The target is a GST N-terminal domain-containing protein from Spiribacter.

Target sequence: MSIIMEKPTHLALYEHDLCGFCQMVRRSTQDLGLELESRNILREPDRRQELIDGGGKGMVPCLRLEYPDGRVEWLYESADIVDYLKRLDAEG

Starting minibinder sequence: SKRQKRAFMMFLASGRAGDRLWDRYKDDDDALIDAFARMNVRYFRDSIREKIRLLEELVESMKDPEYRDLVRLMRRFIRRVRRVAREQ

Predicted complex (target, then binder):
């Protein structure tokens, strides 16, 4: 039986301009064919509240994944984000 | 304060890796500043001057005496980032 992994329809990276690990994510994934919306928690205060309410903490970087059924998932930790994005790109 | 210092360091580099740097160096300000400065230079390399500018603007906006010790630490951090960037 073949299992097809569900792919998100939208990706947003919660970040800010002084975040070193946010920059690591950007550099590690810059050549991938993925569109990654920037949600800057210092420039856009509402985005910080979204991150806290949805993800559970105001830590960056954090990836927000939205799926076709409207389900939302939150992925913290820069290394895990990079690994996920590379796998997503390789599969798609 | 130690709370303010940790908050600033986590602002720069949160997550498991940031926690490890904090836990390893939290009792030695010079080592802590050096470790976080080197991480920042590594990842911001070509844009490090712009990030220094943003940090200086942030420091200048923090006028409340409550932040006096933190501002001193942040200025030490900025000086170290400049030094590390020159070594690269």
């Amino acid at each position: 039986m073949s299992i097809i992994m569900e792919k998100p329809t939208h990706l947003a990276l919660y970040e800010h301009d002084l975040c070193g690990f946010c920059q690591m994510v950007r550099r590690s994934t810059q050549d991938l064919g993925l569109e990654l919306e920037s949600r800057n928690i210092l420039r856009e205060p509402d985005r910080r509240q979204e991150l806290i309410d949805g993800g559970g903490k105001g830590m960056v970087p954090c990836l927000r994944l939205e799926y076709p059924d409207g389900r939302v998932e939150w992925l913290y930790e820069s290394a895990d984000i990079v690994d996920y994005l590379k796998r997503l790109d390789a599969e798609g | 304060s130690k709370r303010q210092k940790r908050a600033f360091m986590m602002f720069l580099a949160s997550g498991r890796a940031g926690d490890r740097l904090w836990d390893r160096y939290k009792d030695d300000d010079d080592a802590l500043i050096d470790a976080f400065a080197r991480m920042n230079v590594r990842y911001f390399r070509d844009s490090i001057r712009e990030k220094i500018r943003l940090l200086e603007e942030l420091v200048e906006s923090m006028k409340d005496p409550e932040y006096r010790d933190l501002v001193r630490l942040m200025r030490r951090f900025i000086r170290r980032v400049r030094r590390v960037a020159r070594e690269q």

Nothing here was measured: the structures and the effects on binding are all computed predictions.

## Candidate 1: L12->W + M39->I + F44->V

In the starting binder, L12 made a backbone-to-backbone hydrogen bond with the target's G20. On binder helix 3, M39 rested against the target's G20 and F21, while F44 covered the target's L18, C19, G20 and Q23.

The predicted verdict on this variant was an impaired binder, and the starting design remained the running best. The variant could not be placed reliably on the target. Isoleucine and valine branch close to the backbone and may have fitted poorly, or tryptophan may have been too bulky, but the effects could not be separated.

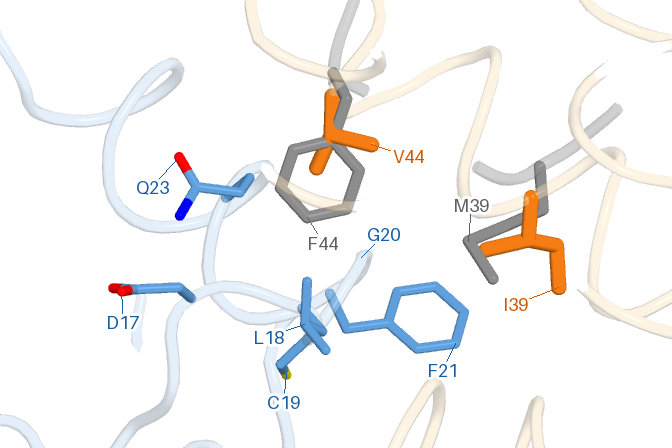
F44->V and M39->I near target residues D17 to F21 and Q23, with old side chains in gray, new ones in orange and the target's residues in blue. The close-ups each come from a single predicted structure, whose polar contacts are dashed; the text counts only contacts that most of the models share.

## Candidate 2: A13->W + G15->K + F44->L

In the binder's first loop, A13 touched the target's F21, and G15 grazed the target's M59 and E77. Both were enlarged, while binder F44, beside the target's G20, lost its ring.

This variant's affinity was estimated to be lower than that of the running best. No dependable binding arrangement emerged. Replacing a flexible glycine might have strained the loop, though either of the other mutations could have been responsible.

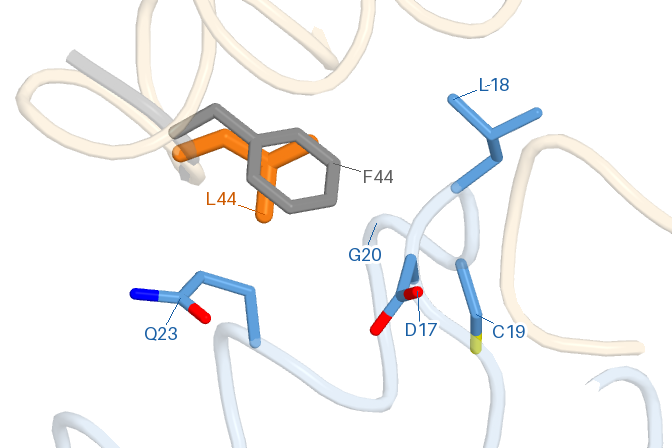
F44->L, overlaid on the earlier design's pose, with target residues D17 to G20 and Q23.

## Candidate 3: R16->E + F44->Y + L55->V

Binder R16 formed a salt bridge with the target's D80 and a backbone hydrogen bond to the target's E77. Binder F44 and L55 both leaned on the target's L18.

According to the structural model, these mutations decreased binding. The new contacts were uncertain, but putting glutamate beside two acidic target residues plausibly turned attraction into repulsion. The extra hydroxyl at binder position 44 and the shorter side chain at 55 may also have mattered.

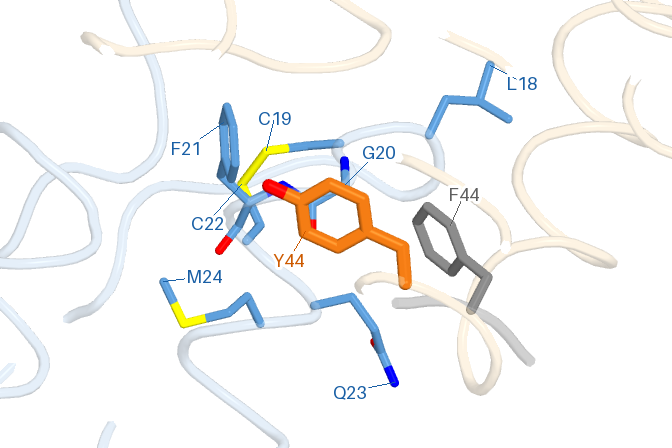
F44->Y, superimposed on the earlier design's pose, with target residues L18 to M24.

## Candidate 4: L54->P

L54, in binder helix 4, lay against the target's D17.

Proline, when placed in the running best, shifted predicted binding unfavorably and left the binder without a convincing position on the target. Proline lacks the backbone hydrogen that helical bonding needs, so it probably distorted the helix that also presented binder K51 and L55 to the target's L18.

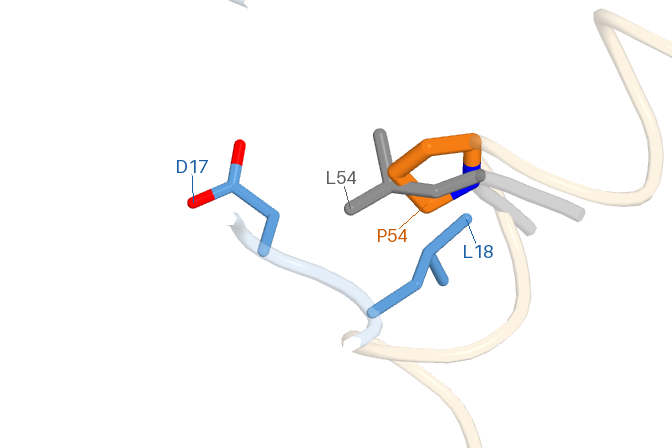
L54->P, laid over the earlier design's pose, with the target's D17 and L18.

## Candidate 5: L12->K + A13->Y + R16->M

These mutations clustered around the binder's first loop. L12 had been hydrogen-bonded to the target's G20, A13 had touched its F21, and R16 had engaged its E77 and D80.

The combination was predicted to weaken binding, and its contacts could not be trusted. Methionine cannot form arginine's salt bridge, which offered one explanation. A charged lysine near the target's largely nonpolar G20 and F21 offered another.

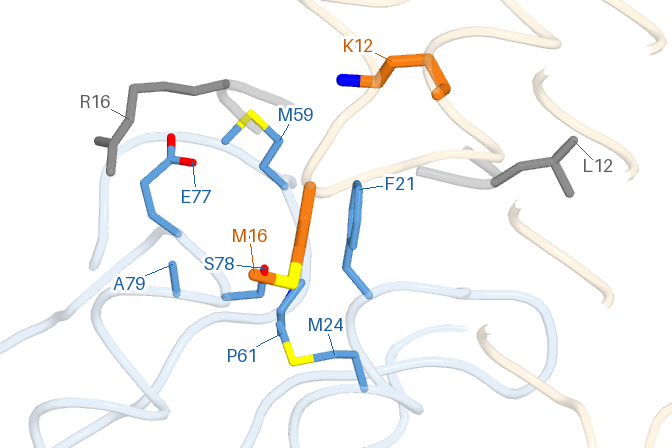
R16->M and L12->K, overlaid on the earlier design's pose, with target residues including F21, M24, M59 and E77.

## Candidate 6: A13->F + A17->L

Two binder alanines, A13 in the loop and A17 in helix 2, both met the target's F21.

Swapping in the larger residues was expected to leave a weaker binder. The model settled on no clear complex. Enlarging both side chains may have crowded the same target ring, although the result did not show whether either was tolerable alone.

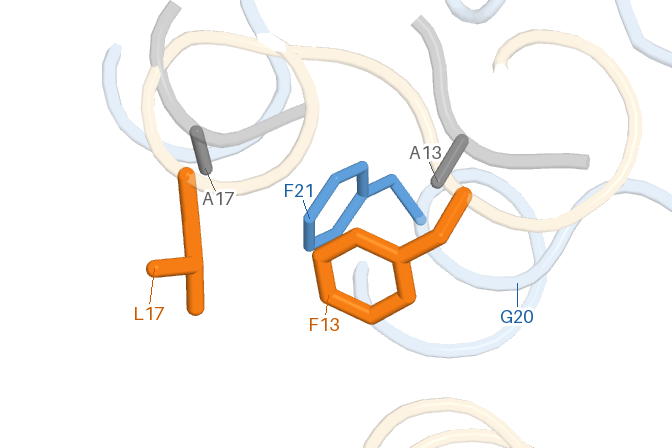
A13->F and A17->L, superimposed on the earlier design's pose, with the target's G20 and F21.

## Candidate 7: N40->V + R42->E + K51->H

Binder N40 only brushed the target's L18, and the backbone of binder R42 hydrogen-bonded to the target's R27. Binder K51 lay against the target's D17 and L18, donating a hydrogen bond to the backbone of D17.

The computed verdict was an equivalent binder, so the mutations were not kept. Binder V40 had no consistent contact, E42 just reached the target's R27, and H51 retained only the target's L18. Hydrogen bonds disappeared at little apparent cost, suggesting that they contributed little or that something else offset their loss.

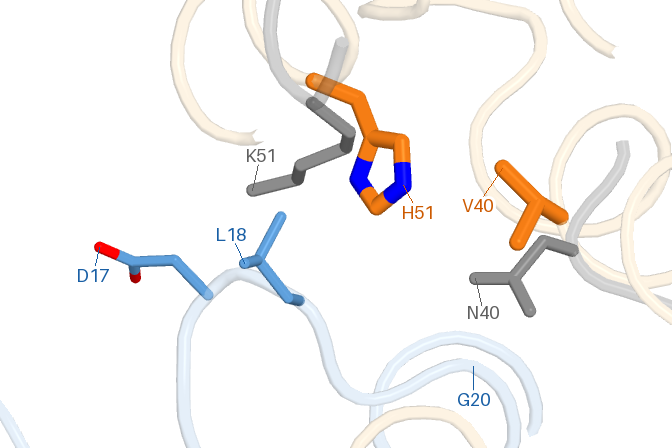
K51->H and N40->V with the target's D17, L18 and G20.

## Candidate 8: A17->Y + L55->E

Binder A17 sat against the target's F21, and binder L55 against the target's L18.

The variant's affinity was estimated to fall below that of the running best, still the starting design. Its placement was unreliable, but each mutation had a plausible cost. Tyrosine needs far more room than alanine, and glutamate is a poor partner for an oily leucine.

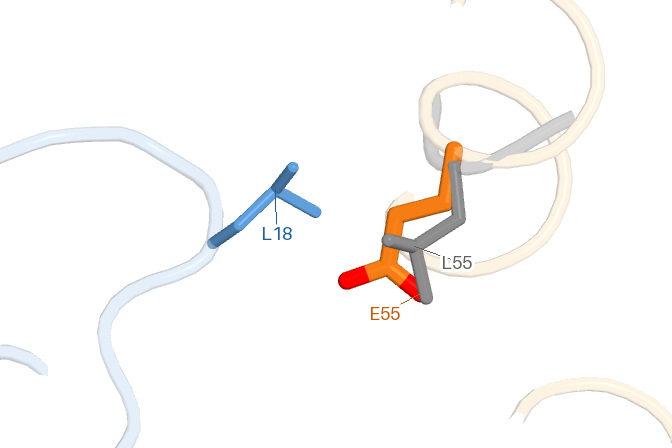
L55->E, laid over the earlier design's pose, with the target's L18.

## Candidate 9: Y43->L

Y43, on binder helix 3, contacted G20, F21, Q23 and M24 on a target helix.

According to the structural model, Y43->L greatly increased binding, and this candidate became the running best. Binder L43 kept the contacts with the target's G20, F21 and M24, gave up Q23, and gained a hydrogen bond from its own backbone to the target's R27.

Because the mutation came alone, the gain could be assigned to it. Leucine is smaller than tyrosine, has no polar hydroxyl and favors helices, so it may have let helix 3 settle more comfortably against this mostly nonpolar patch. Fit seemed to matter more than side-chain size.

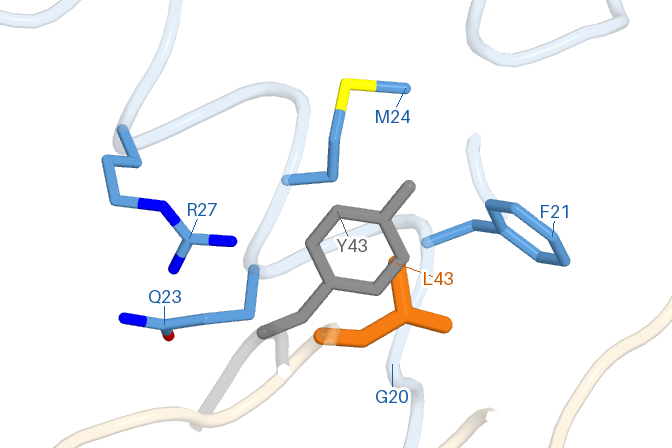
Y43->L with the target's G20, F21, Q23, M24 and R27.

## Candidate 10: A13->F + D30->E + F44->H

In the binder now carrying L43, A13 touched the target's F21, and F44 spanned the target's L18, C19, G20 and Q23. Binder D30, in helix 3, had no regular target contact.

Placed in the running best, the trio shifted predicted binding favorably, and all three mutations were carried forward. Binder F13 reached the target's G20 as well as F21, H44 kept only G20, and E30 stayed out of the interface. Nearby, binder L12 picked up the target's L18, while binder S14 lost its hydrogen bond to the backbone of the target's V60.

The new ring at position 13 may have covered the nonpolar patch better, though no mutation could be credited individually. A13->F had also appeared in candidate 6, which cast suspicion on its partner there, A17->L. That comparison was loose, because positions 43 and 44 had changed too.

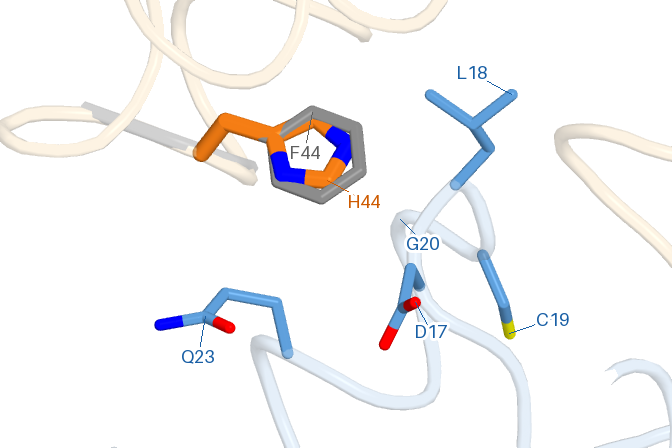
F44->H with target residues D17 to G20 and Q23.

## Candidate 11: M39->L + M62->Y

Binder M39 now rested on the target's F21 alone. M62 lay in a binder loop without a lasting target contact.

The pair was predicted to strengthen binding and joined the running best. Binder L39 still touched the target's F21, and Y62 found no partner, so the contacts did not explain the gain. Leucine is less flexible than methionine and might have offered a better-defined surface, but an indirect effect of Y62 remained possible.

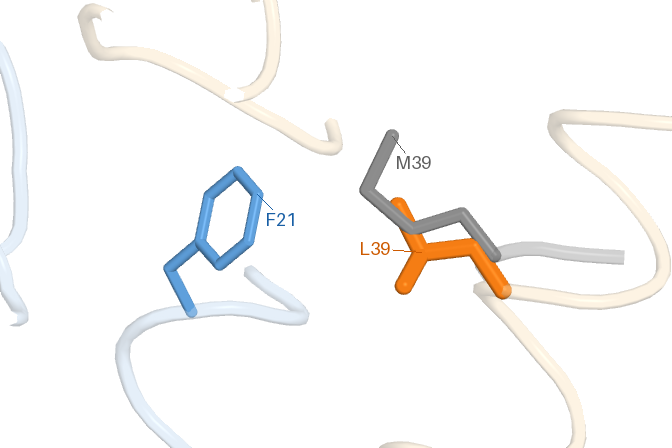
M39->L with the target's F21.

## Candidate 12: N40->Y

N40, on binder helix 3, made no consistent contact with the target in the running best.

Swapping in tyrosine was expected to leave about as good a binder, and it was not adopted. Binder Y40 skimmed the target's L18, and binder L58 gained a contact with that same leucine, while binder K51 stopped resting against the target's D17. These small changes may have cancelled out.

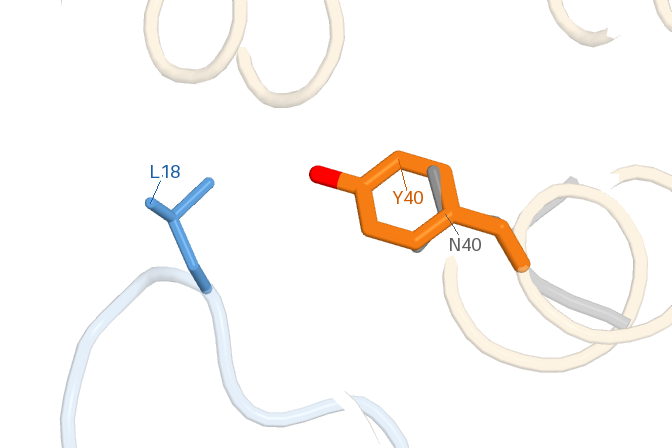
N40->Y with the target's L18.

## Candidate 13: K26->E + S47->N + F77->Y

K26 and S47 sat in binder loops, and F77 in helix 5. None regularly touched the target.

The predicted verdict was an equivalent binder, and the running best stood. Only binder N47 reached the target, making a glancing contact with its Q23. Even the charge reversal at position 26 seemed to pass unnoticed, probably because it lay outside the interface.

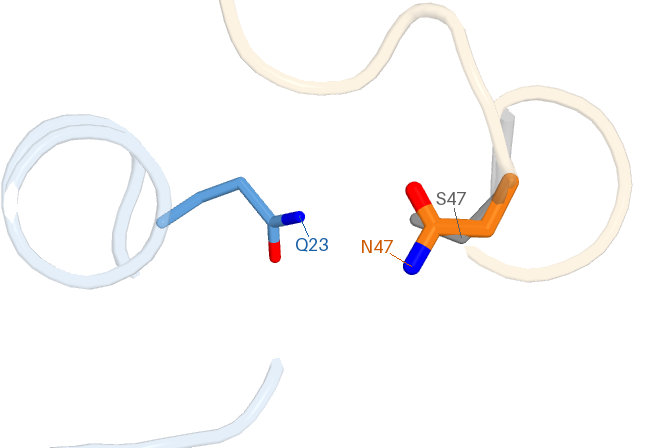
S47->N with the target's Q23.

## Candidate 14: Y67->D

Y67 occupied a binder loop and had no persistent target contact.

The variant's affinity was estimated to be close to that of the running best, which was retained. Binder D67 did not engage the target either, which likely explained why trading an aromatic ring for a small acid mattered so little.

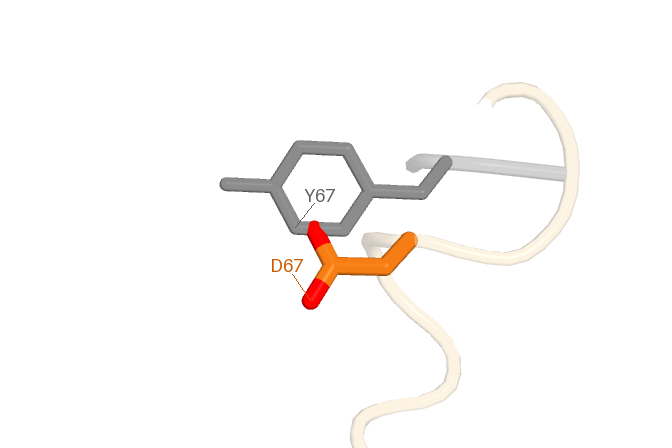
Y67->D, with no target residue near enough to draw.

## Candidate 15: A7->E + D34->E

Neither A7 in binder helix 1 nor D34 in helix 3 had a stable partner on the target.

According to the structural model, the pair left binding essentially unaffected, and it was not kept. Both glutamates stayed out of the interface, so the added negative charge presumably had little to attract or repel.

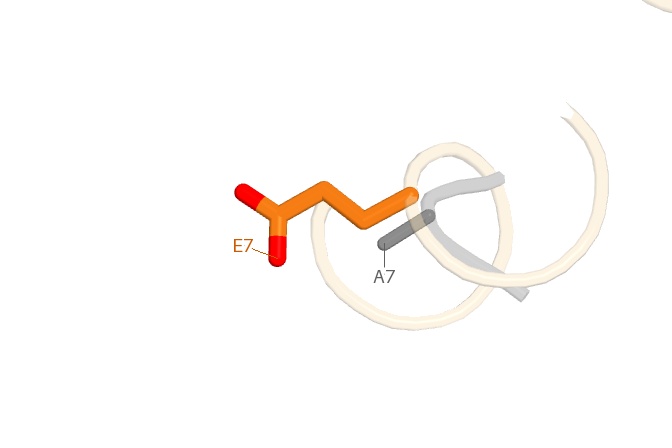
A7->E, with no target residue in drawing range.

## Candidate 16: Q4->R + M9->F + F77->Y

Q4 and M9 in binder helix 1, like F77 in helix 5, lacked sustained contact with the target.

Placed in the running best, these mutations left predicted binding about where it was, and they were set aside. None of the new side chains gained a lasting contact. Although helix 1 carried interface residues, these positions apparently were not placed to help.

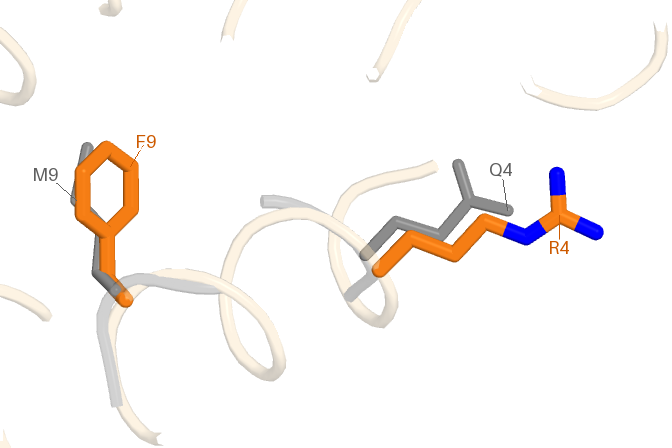
Q4->R and M9->F, with no target residue close enough to show.

## What the predictions favor

The best design overall was candidate 11, carrying A13->F + D30->E + M39->L + Y43->L + F44->H + M62->Y relative to the start. It was predicted to bind far better than the starting design, and its interface was modelled with confidence.

Final sequence: SKRQKRAFMMFLFSGRAGDRLWDRYKDDDEALIDAFARLNVRLHRDSIREKIRLLEELVESYKDPEYRDLVRLMRRFIRRVRRVAREQ

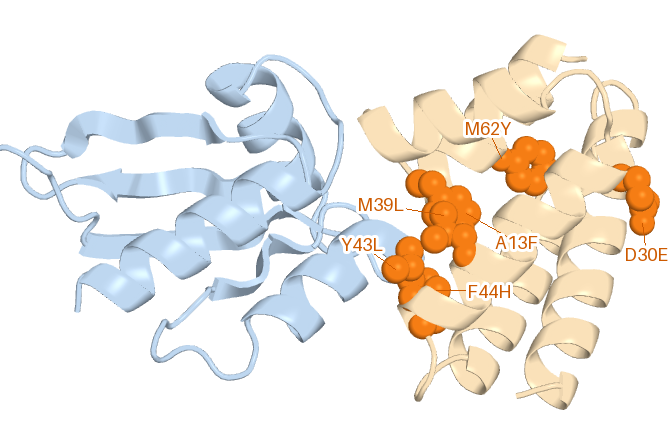
The whole final complex, with the target in pale blue, the binder in pale orange and side chains that differ from the start as orange spheres.

The predictions favor a well-fitted hydrophobic surface around the target's G20, F21 and M24. The clearest preference is for leucine over tyrosine at binder position 43. Binder F13, L39 and a small A17 complete the cluster around the target's F21, with binder H44 beside the target's G20, although all of these were tested only in combinations.

On one side of that cluster, the favored design keeps the nonpolar binder residues F11, L12, L54 and L55 against the target's L18. On another, it keeps a positive binder R16, which in the final model formed salt bridges with the target's E77 and D80. These features were retained from the start and were not shown to be optimal.

The predictions argue directly against proline at binder position 54. More tentatively, since the evidence came from combined mutations, they argue against enlarging A17, removing the positive charge of R16, or putting charges at positions 12 and 55. Candidates that changed only positions outside the interface made little difference, so the most promising place to refine side-chain shape is the nonpolar patch around the target's F21.